# Refining a nanobody against archaeal RNA polymerase subunit K

The starting design was a 125-residue nanobody (VHH) modelled against DNA-directed RNA polymerase subunit K from Candidatus Bathyarchaeota archaeon.

Target sequence: MALKKRISDNHVVIGPPHLTRYEYETLVAIRAIQIAYGAPAFLSKDELKMIDSSNPIQIAKMEISKKKVPLTICRYLPTGEYQLIPLAWLEVLDE

Starting nanobody: QVQLVESGGGSVQAGGSLRLSCAASGNTFKIYAMGWFRQGPGKEREGVASILKPVGLKYYTDSVKGRFTISQDNAKNTIYLQMNSLKPEDTAMYFCAGFFDKDYSNRSFEGDGYWGRGTQVTVSS

Predicted complex (target, then binder):
């Protein structure tokens, strides 16, 4: 887009203060693919024992619950303005 | 600082049931996962059951599926392990663990854990 303007704020301005269902499922999918292709999981040995560690989807879900994935959320307004939102600013809701 | 206190351990005969409780106290707002581990005589510590607190995702190791149920009290930082159809192989020291992120930054990918003192479960034939 020719006229994109970044919103530089210290809090969520665009959208709700939690991961939407679409954002959550997209983060899980992307991270699970990275793990399946050999990316290291950001979980300790004991944390890995709390899940099925042969399942990249479960690894991704646990990483997202601890808000420790190397991914950032980008949200747009219809005007083309956008905000880059770190995962730490967003709640992870049940289901 | 977080403290985890287990209760509910004891001795039962095979086929019996026990319910373990683990209450977390202190600065618990950053605990994102809690669960149960066990260590039998001469064995490495193994995961038994866990729950990811915001999502509610539950995990069970294969040897306890269908027999053990993990649950939580959302109003209090307490988890439970209902252990049914107990076998002598379930004899172990059971530990409650809570995992949280100590780092102020979202750029740290290492977690840290708090552990209870453990509660003994003994299942006799």
């Amino acid at each position: 887009m020719a006229l994109k303007k970044r919103i530089s704020d210290n809090h969520v301005v665009i959208g709700p203060p939690h991961l939407t269902r679409y954002e959550y499922e997209t983060l899980v999918a992307i991270r699970a693919i990275q793990i399946a292709y050999g990316a290291p999981a950001f979980l300790s040995k004991d944390e890995l024992k709390m899940i099925d560690s042969s399942n990249p989807i479960q690894i991704a879900k646990m990483e997202i619950s601890k808000k420790k994935v190397p991914l950032t959320i980008c949200r747009y307004l219809p005007t083309g303005e956008y905000q880059l939102i770190p995962l730490a600013w967003l709640e992870v809701l049940d289901e | 600082q977080v403290q985890l206190v287990e209760s509910g351990g004891g001795s039962v005969q095979a086929g019996g049931s026990l319910r373990l409780s683990c209450a977390a106290s202190g600065n618990t707002f950053k605990i994102y996962a809690m669960g149960w581990f066990r260590q039998g005589p001469g064995k490495e510590r193994e995961g038994v059951a866990s729950i990811l607190k915001p999502v509610g995702l539950k995990y069970y190791t294969d040897s306890v599926k269908g027999r053990f149920t993990i649950s939580q009290d959302n109003a209090k930082n307490t988890i439970y392990l209902q252990m049914n159809s107990l076998k002598p192989e379930d004899t172990a020291m059971y530990f409650c663990a809570g995992f949280f992120d100590k780092d102020y930054s979202n750029r740290s990918f290492e977690g840290d854990g708090y552990w209870g003192r453990g509660t003994q479960v003994t299942v006799s034939s």

Residues are numbered sequentially along each chain, without an antibody numbering scheme. All structures and binding outcomes were computed, and none was measured.

The binder's Phe37, Ser50, Tyr59 and Phe99 gathered around Met50 in a target helix, while its framework residue Arg45 formed a salt bridge with target Asp46. Tyr32 in CDR1 reached between that helix and another bearing Met62, Ser65 and Lys66. CDR2 met the target's C-terminal tail, and CDR3 engaged its loop residue Lys68. Each design was made from, and compared with, the best so far, called the reference.

## Design 1: Tyr32His and Ser108Trp

The sequence containing Tyr32His and Ser108Trp was predicted to bind the target far more loosely. Tyr32 had hydrogen-bonded to target Glu47 and lain against Met62, Ser65 and Lys66, while Ser108 in CDR3 had made a backbone hydrogen bond with target Lys68. The variant could not be placed reliably, and neither substitution could be blamed alone. Both were discarded.

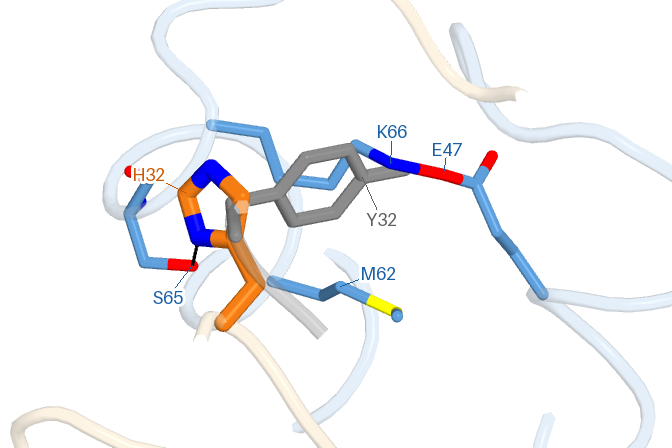
Tyr32His beside target Glu47, Met62, Ser65 and Lys66, with the old side chain gray, the new one orange and target residues blue. The close-ups each come from a single predicted structure, whose polar contacts are dashed; the description keeps to bonds found in a majority of the models.

## Design 2: Ser50Glu

Carrying Ser50Glu, the binder was expected to bind far less readily. This CDR2 serine had rested against target Met50 and hydrogen-bonded to its backbone. No dependable arrangement emerged with glutamate, suggesting that the longer side chain did not fit so close to the helix. Serine stayed.

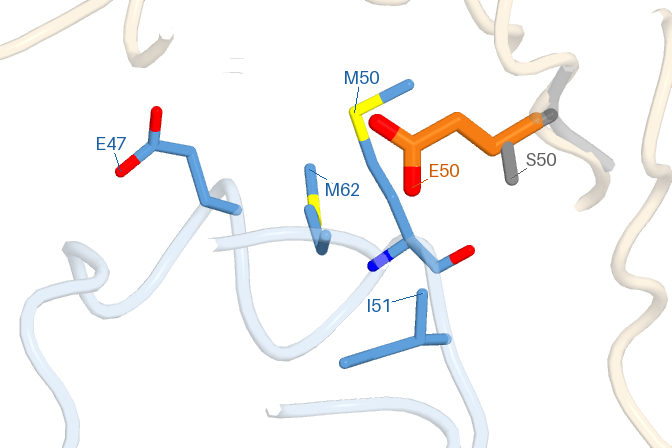
Ser50Glu laid onto the reference pose, with target Glu47, Met50, Ile51 and Met62.

## Design 3: Phe109Tyr

The binder was altered by Phe109Tyr, and its predicted grip stayed about the same. Tyrosine preserved this CDR3 position's packing against target Phe42, but not its contact with Lys68 or its backbone hydrogen bond with Lys66. Those interactions apparently contributed little, and the reference was unchanged.

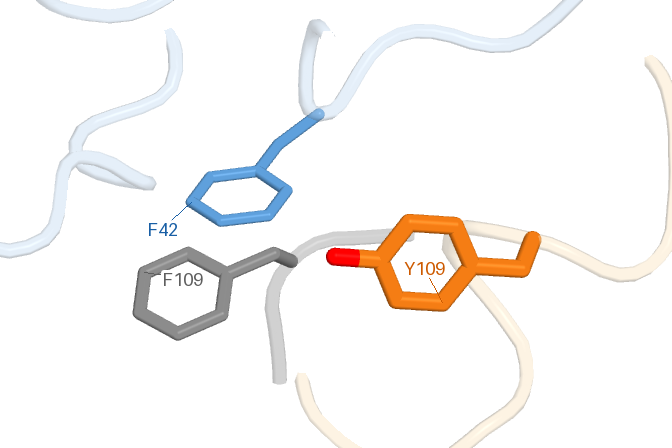
Phe109Tyr near target Phe42, with the old binder laid onto the new pose.

## Design 4: Leu52Ile and Gly111Asp

As far as predicted binding went, the combination of Leu52Ile and Gly111Asp was beneficial. In CDR2, Leu52 had touched target Lys61 and Met62, whereas isoleucine touched Ile51 and Met62. In CDR3, Gly111 had only grazed the target, and aspartate found no lasting partner. Elsewhere, binder Lys102 gained a main-chain hydrogen bond with target Lys66, and binder Pro54 traded its backbone bond with target Asp94 for packing against Leu93.

Isoleucine's branched shape may have suited its hydrophobic neighbours, but the substitutions were not tested separately. Both entered the new reference.

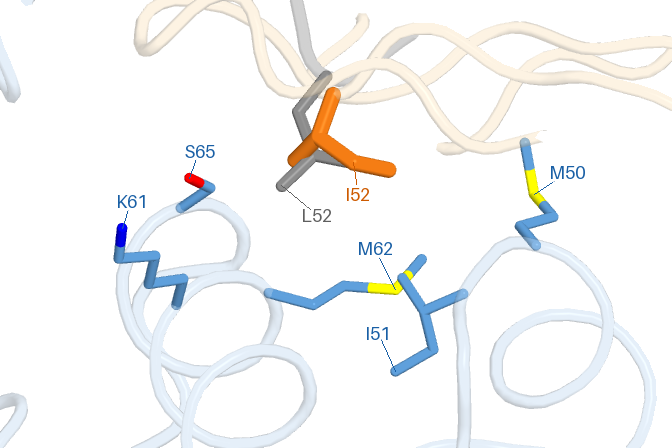
Leu52Ile among target Met50, Ile51, Lys61, Met62 and Ser65.

## Design 5: Tyr32Ile

Following Tyr32Ile, the binder was predicted to bind far more weakly. Isoleucine offers neither a hydroxyl for target Glu47 nor a broad ring to cover Met62, Ser65 and Lys66. That double loss may explain why no convincing complex was found. Tyrosine was retained.

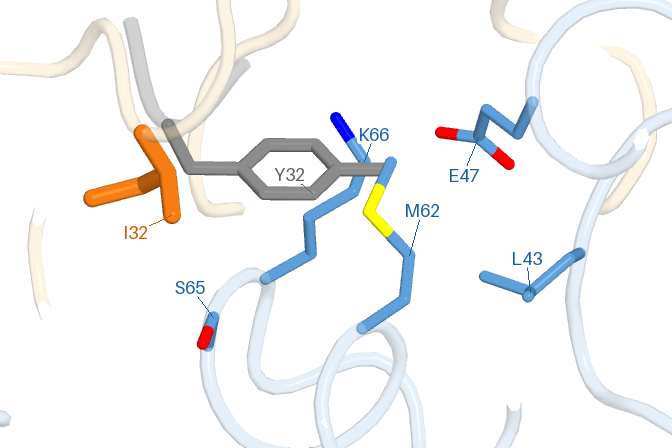
Tyr32Ile with target Leu43, Glu47, Met62, Ser65 and Lys66.

## Design 6: Val55His

The sequence containing Val55His bound more loosely in the prediction. Valine in CDR2 had leaned on target Tyr24, and histidine kept that contact while also reaching Glu95. However, the main-chain bond between binder Lys102 and target Lys66 disappeared, a loss that may have outweighed the added contact. Valine was kept.

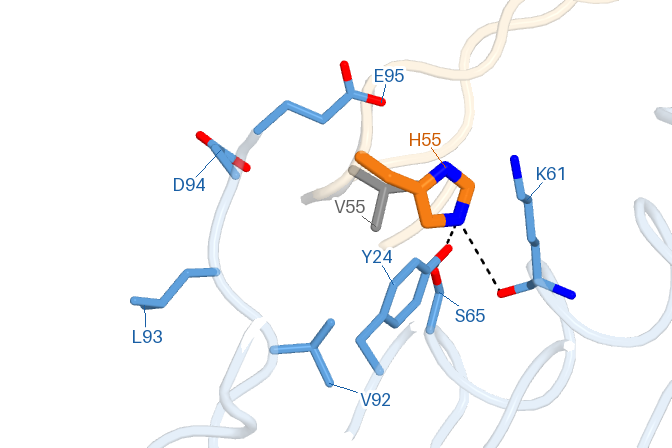
Val55His near target Tyr24, Lys61, Ser65 and the tail from Val92 to Glu95.

## Design 7: Lys102Ala

With Lys102Ala, the binder was expected to bind more readily. Alanine preserved this CDR3 position's main-chain bond with target Lys66 and also nestled against Lys67 and Lys68. Removing a long, positive side chain beside these lysines plausibly eased repulsion and crowding. Binder Ala33 also gained contact with target Met50, while binder Pro54 left target Leu93, touched Ser65 and recovered its bond with Asp94. This design became the reference.

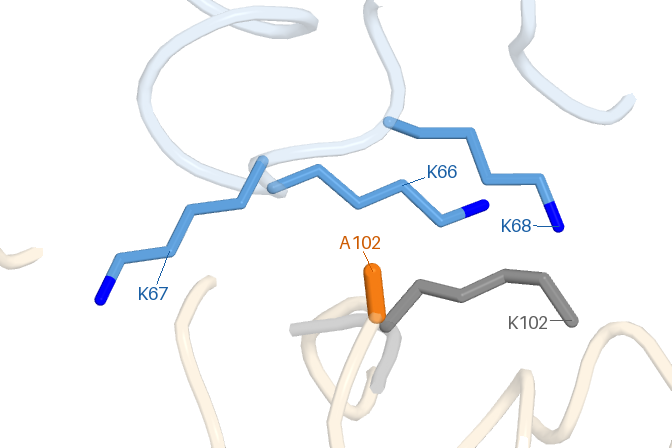
Lys102Ala beside target Lys66, Lys67 and Lys68.

## Design 8: Tyr32Glu

The binder was altered by Tyr32Glu, and its modelled grip was greatly loosened. No trustworthy binding position emerged. Glutamate removed the aromatic ring and would have brought negative charge toward target Glu47, probably replacing a hydrogen bond with repulsion. The reference stood.

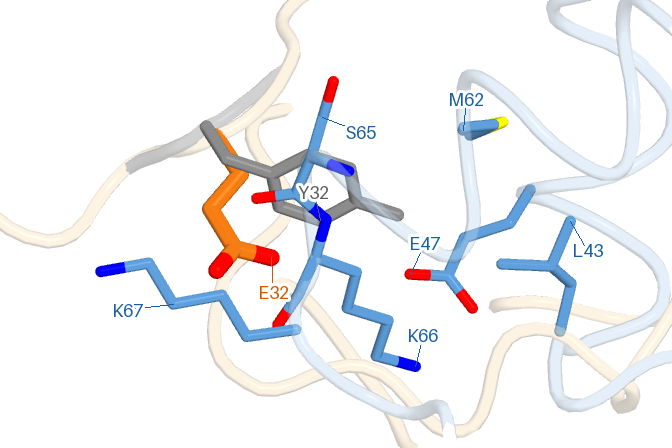
Tyr32Glu laid onto the reference pose, with target Leu43, Glu47, Met62 and Ser65 to Lys67.

## Design 9: Ala33Ser

For predicted binding, Ala33Ser was strongly detrimental. The CDR1 alanine had pressed against target Met50, whereas serine only brushed Met50 and Met62. A hydroxyl is costly to remove from water, and these methionines probably offered little compensation. Binder Leu57 gained contact with target Gln58, but binder Pro54 and Asp101 lost their respective interactions with target Asp94 and Lys66. Alanine stayed.

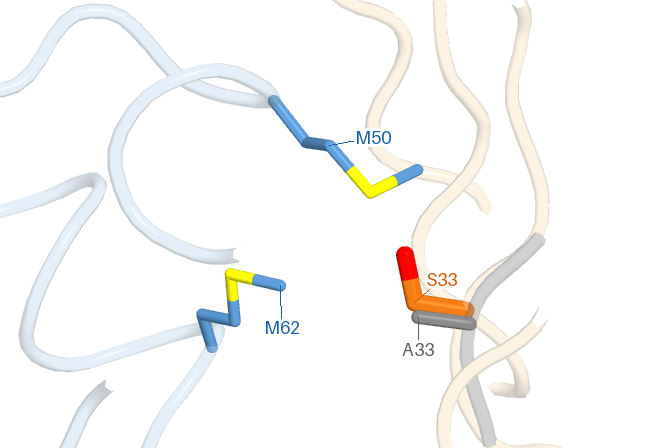
Ala33Ser beside target Met50 and Met62.

## Design 10: Asp101Ile

Following Asp101Ile, the binder was computed to bind more strongly. This CDR3 aspartate had formed a salt bridge with target Lys68 in the starting design, but in the reference it simply lay against Lys66. Isoleucine did likewise, and may have better matched the hydrocarbon stem of that lysine. Binder Lys53 gained a backbone hydrogen bond with target Ser65, and binder Leu57 met target Gln58, although Pro54 let go of the target's Ser65 and Asp94. The substitution was carried forward.

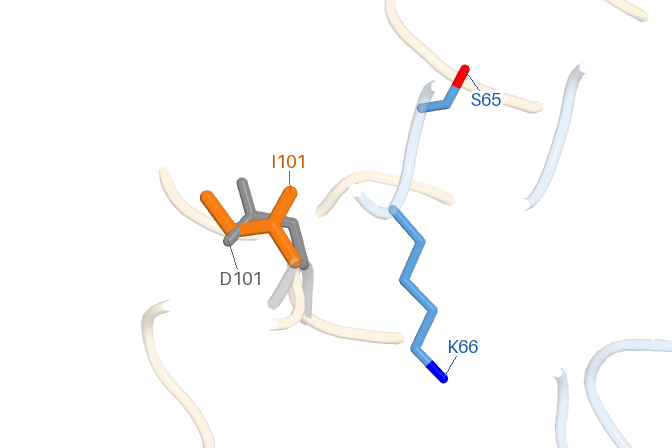
Asp101Ile with target Ser65 and Lys66.

## Design 11: Pro54Thr

The sequence containing Pro54Thr was predicted to bind much more loosely. Threonine kept proline's contact with target Val92 and added hydrogen bonds to Ser65 and the Asp94 backbone. Yet binder Ala33, Ile52 and Lys53 lost their respective interactions with target Met50, Ile51 and Ser65. Proline's rigid ring may have held CDR2 in a shape that served the wider interface, and it was retained.

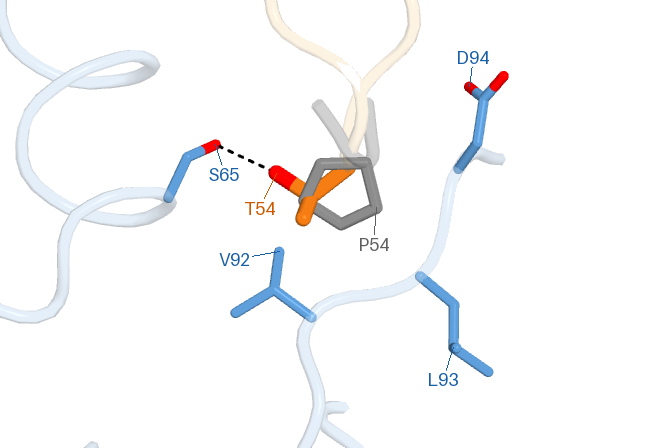
Pro54Thr with target Ser65, Val92, Leu93 and Asp94.

## Design 12: Ser50Tyr

Bearing Ser50Tyr, the binder was expected to bind far less readily. As with glutamate, it could not be positioned with confidence. Tyrosine has a hydroxyl, but at the end of a large ring that presumably could not occupy serine's space beside target Met50. The substitution was dropped.

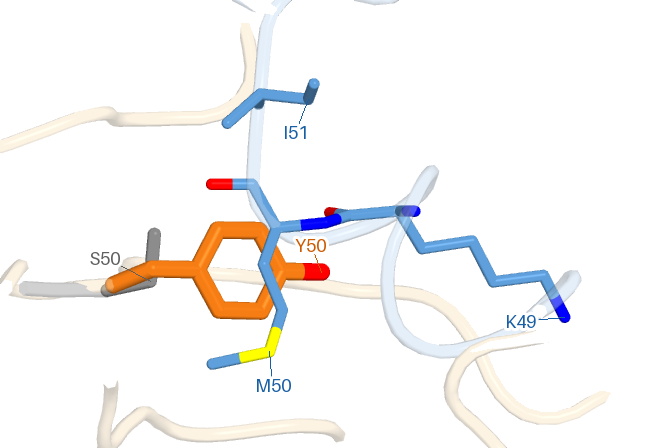
Ser50Tyr laid onto the reference pose, with target Lys49, Met50 and Ile51.

## Design 13: Glu110Asp

The binder was altered by Glu110Asp, which left its computed grip much as it was. Neither acidic residue held a stable target contact from this CDR3 position, so shortening the side chain apparently disturbed little. The reference kept glutamate.

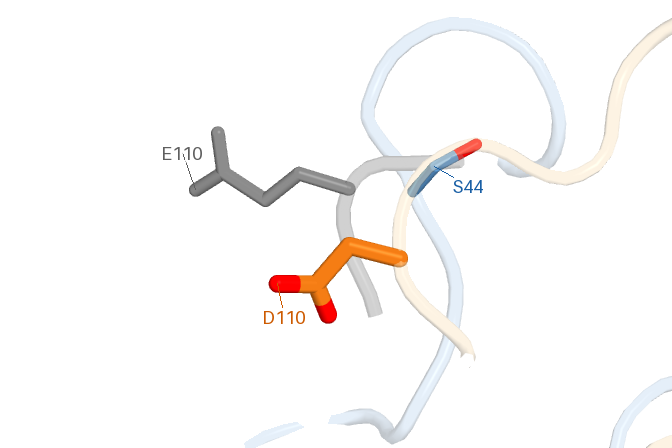
Glu110Asp with target Ser44.

## Design 14: Pro54Arg

As far as modelled binding went, Pro54Arg was highly detrimental. Proline had sat against target Val92, but the arginine variant gave no reliable complex, despite the acidic residues in the target's tail. Together with Pro54Thr, this suggested a need for proline's compact, constrained shape. The reference was unchanged.

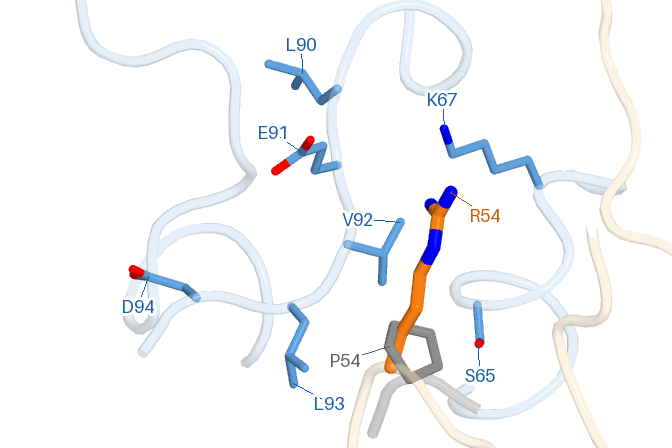
Pro54Arg near target Ser65, Lys67 and the stretch from Leu90 to Asp94.

## Design 15: Tyr32Phe and Phe109Leu

Following Tyr32Phe and Phe109Leu, the binder was predicted to bind more weakly. Phe32 preserved the packing against target Met62, Ser65 and Lys66 but could not hydrogen-bond to Glu47. Binder position 109 had no persistent contact in either the reference or the variant. Binder Ile101 gained contact with target Lys67, while binder Lys53 and Val55 lost their respective interactions with target Ser65 and Glu95. The missing hydroxyl was a likely cause, though the pairing left this unproven. Neither substitution was kept.

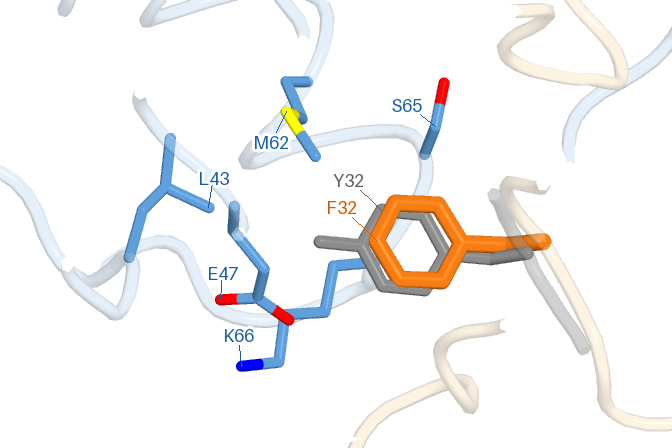
Tyr32Phe with target Leu43, Glu47, Met62, Ser65 and Lys66.

## Design 16: Ser105Asp

The sequence containing Ser105Asp bound with roughly unchanged predicted tightness. This CDR3 serine no longer made its original backbone bond with target Lys68, and aspartate found no steady partner either. At target Ser65, packing from binder Pro54 replaced the bond from binder Lys53. The added charge brought no evident benefit and was not adopted.

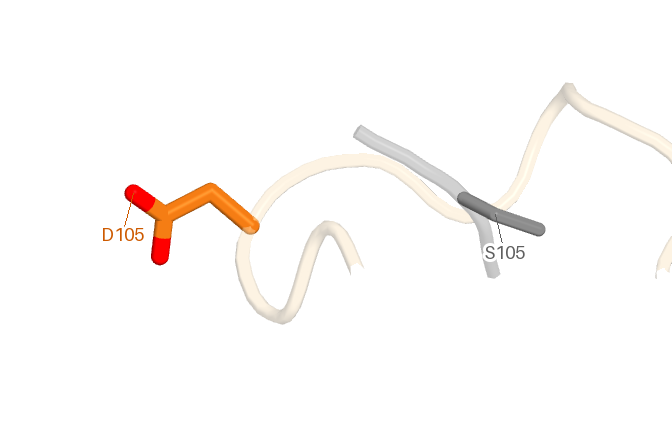
Ser105Asp, with the old binder laid onto the new pose and no target residue close enough to draw.

## Design 17: Phe100Glu and Glu110Asp

With Phe100Glu and Glu110Asp, the binder was expected to bind about as before. In CDR3, position 100 only skimmed target Lys66 with either side chain, and position 110 remained unengaged, consistent with a peripheral role for both. Binder Asp111 gained contact with target Ser44, while binder Val55 parted from target Glu95. The reference stood.

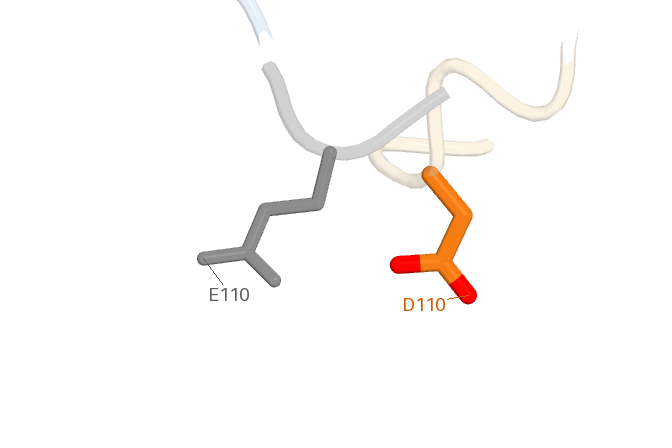
Glu110Asp, with the old binder laid onto the new pose and no target residue near enough to show.

## The best design

Design 10 was the best overall, carrying Leu52Ile, Asp101Ile, Lys102Ala and Gly111Asp. It was predicted to bind far better than the starting nanobody, through a confidently modelled interface.

Final sequence: QVQLVESGGGSVQAGGSLRLSCAASGNTFKIYAMGWFRQGPGKEREGVASIIKPVGLKYYTDSVKGRFTISQDNAKNTIYLQMNSLKPEDTAMYFCAGFFIADYSNRSFEDDGYWGRGTQVTVSS

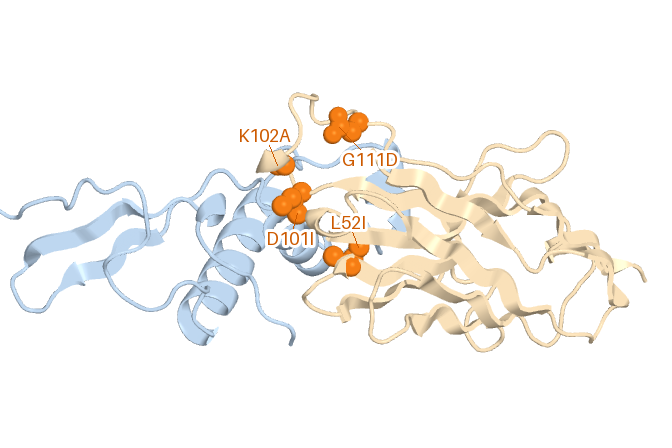
The final complex, with the target pale blue, the binder pale orange and side chains that differ from the start as orange spheres.

## What this target wants from a binder

The predictions favored a close fit around target Met50, with small residues at binder positions 33 and 50: a nonpolar alanine, and a serine able to bond to the target's backbone. Binder Phe37, Tyr59 and Phe99 supplied aromatic packing there, and Arg45 and Trp115 engaged target Asp46, although none of these was varied. Isoleucine at binder position 52, spanning target Ile51 and Met62, was favored in combination with Asp111.

At binder position 32 they favored tyrosine, whose ring covered one helix while its hydroxyl reached Glu47 on the other. Beside target Lys66 to Lys68, they preferred the uncharged Ile101 and Ala102. Toward the target's tail, they preferred the binder's original Pro54 and Val55.

The predictions argued against replacing binder Tyr32 or Pro54, enlarging Ser50, making Ala33 polar or leaving a lysine at position 102. Substitutions at loosely engaged CDR3 positions generally made little difference, and new local contacts did not reliably make up for those lost elsewhere.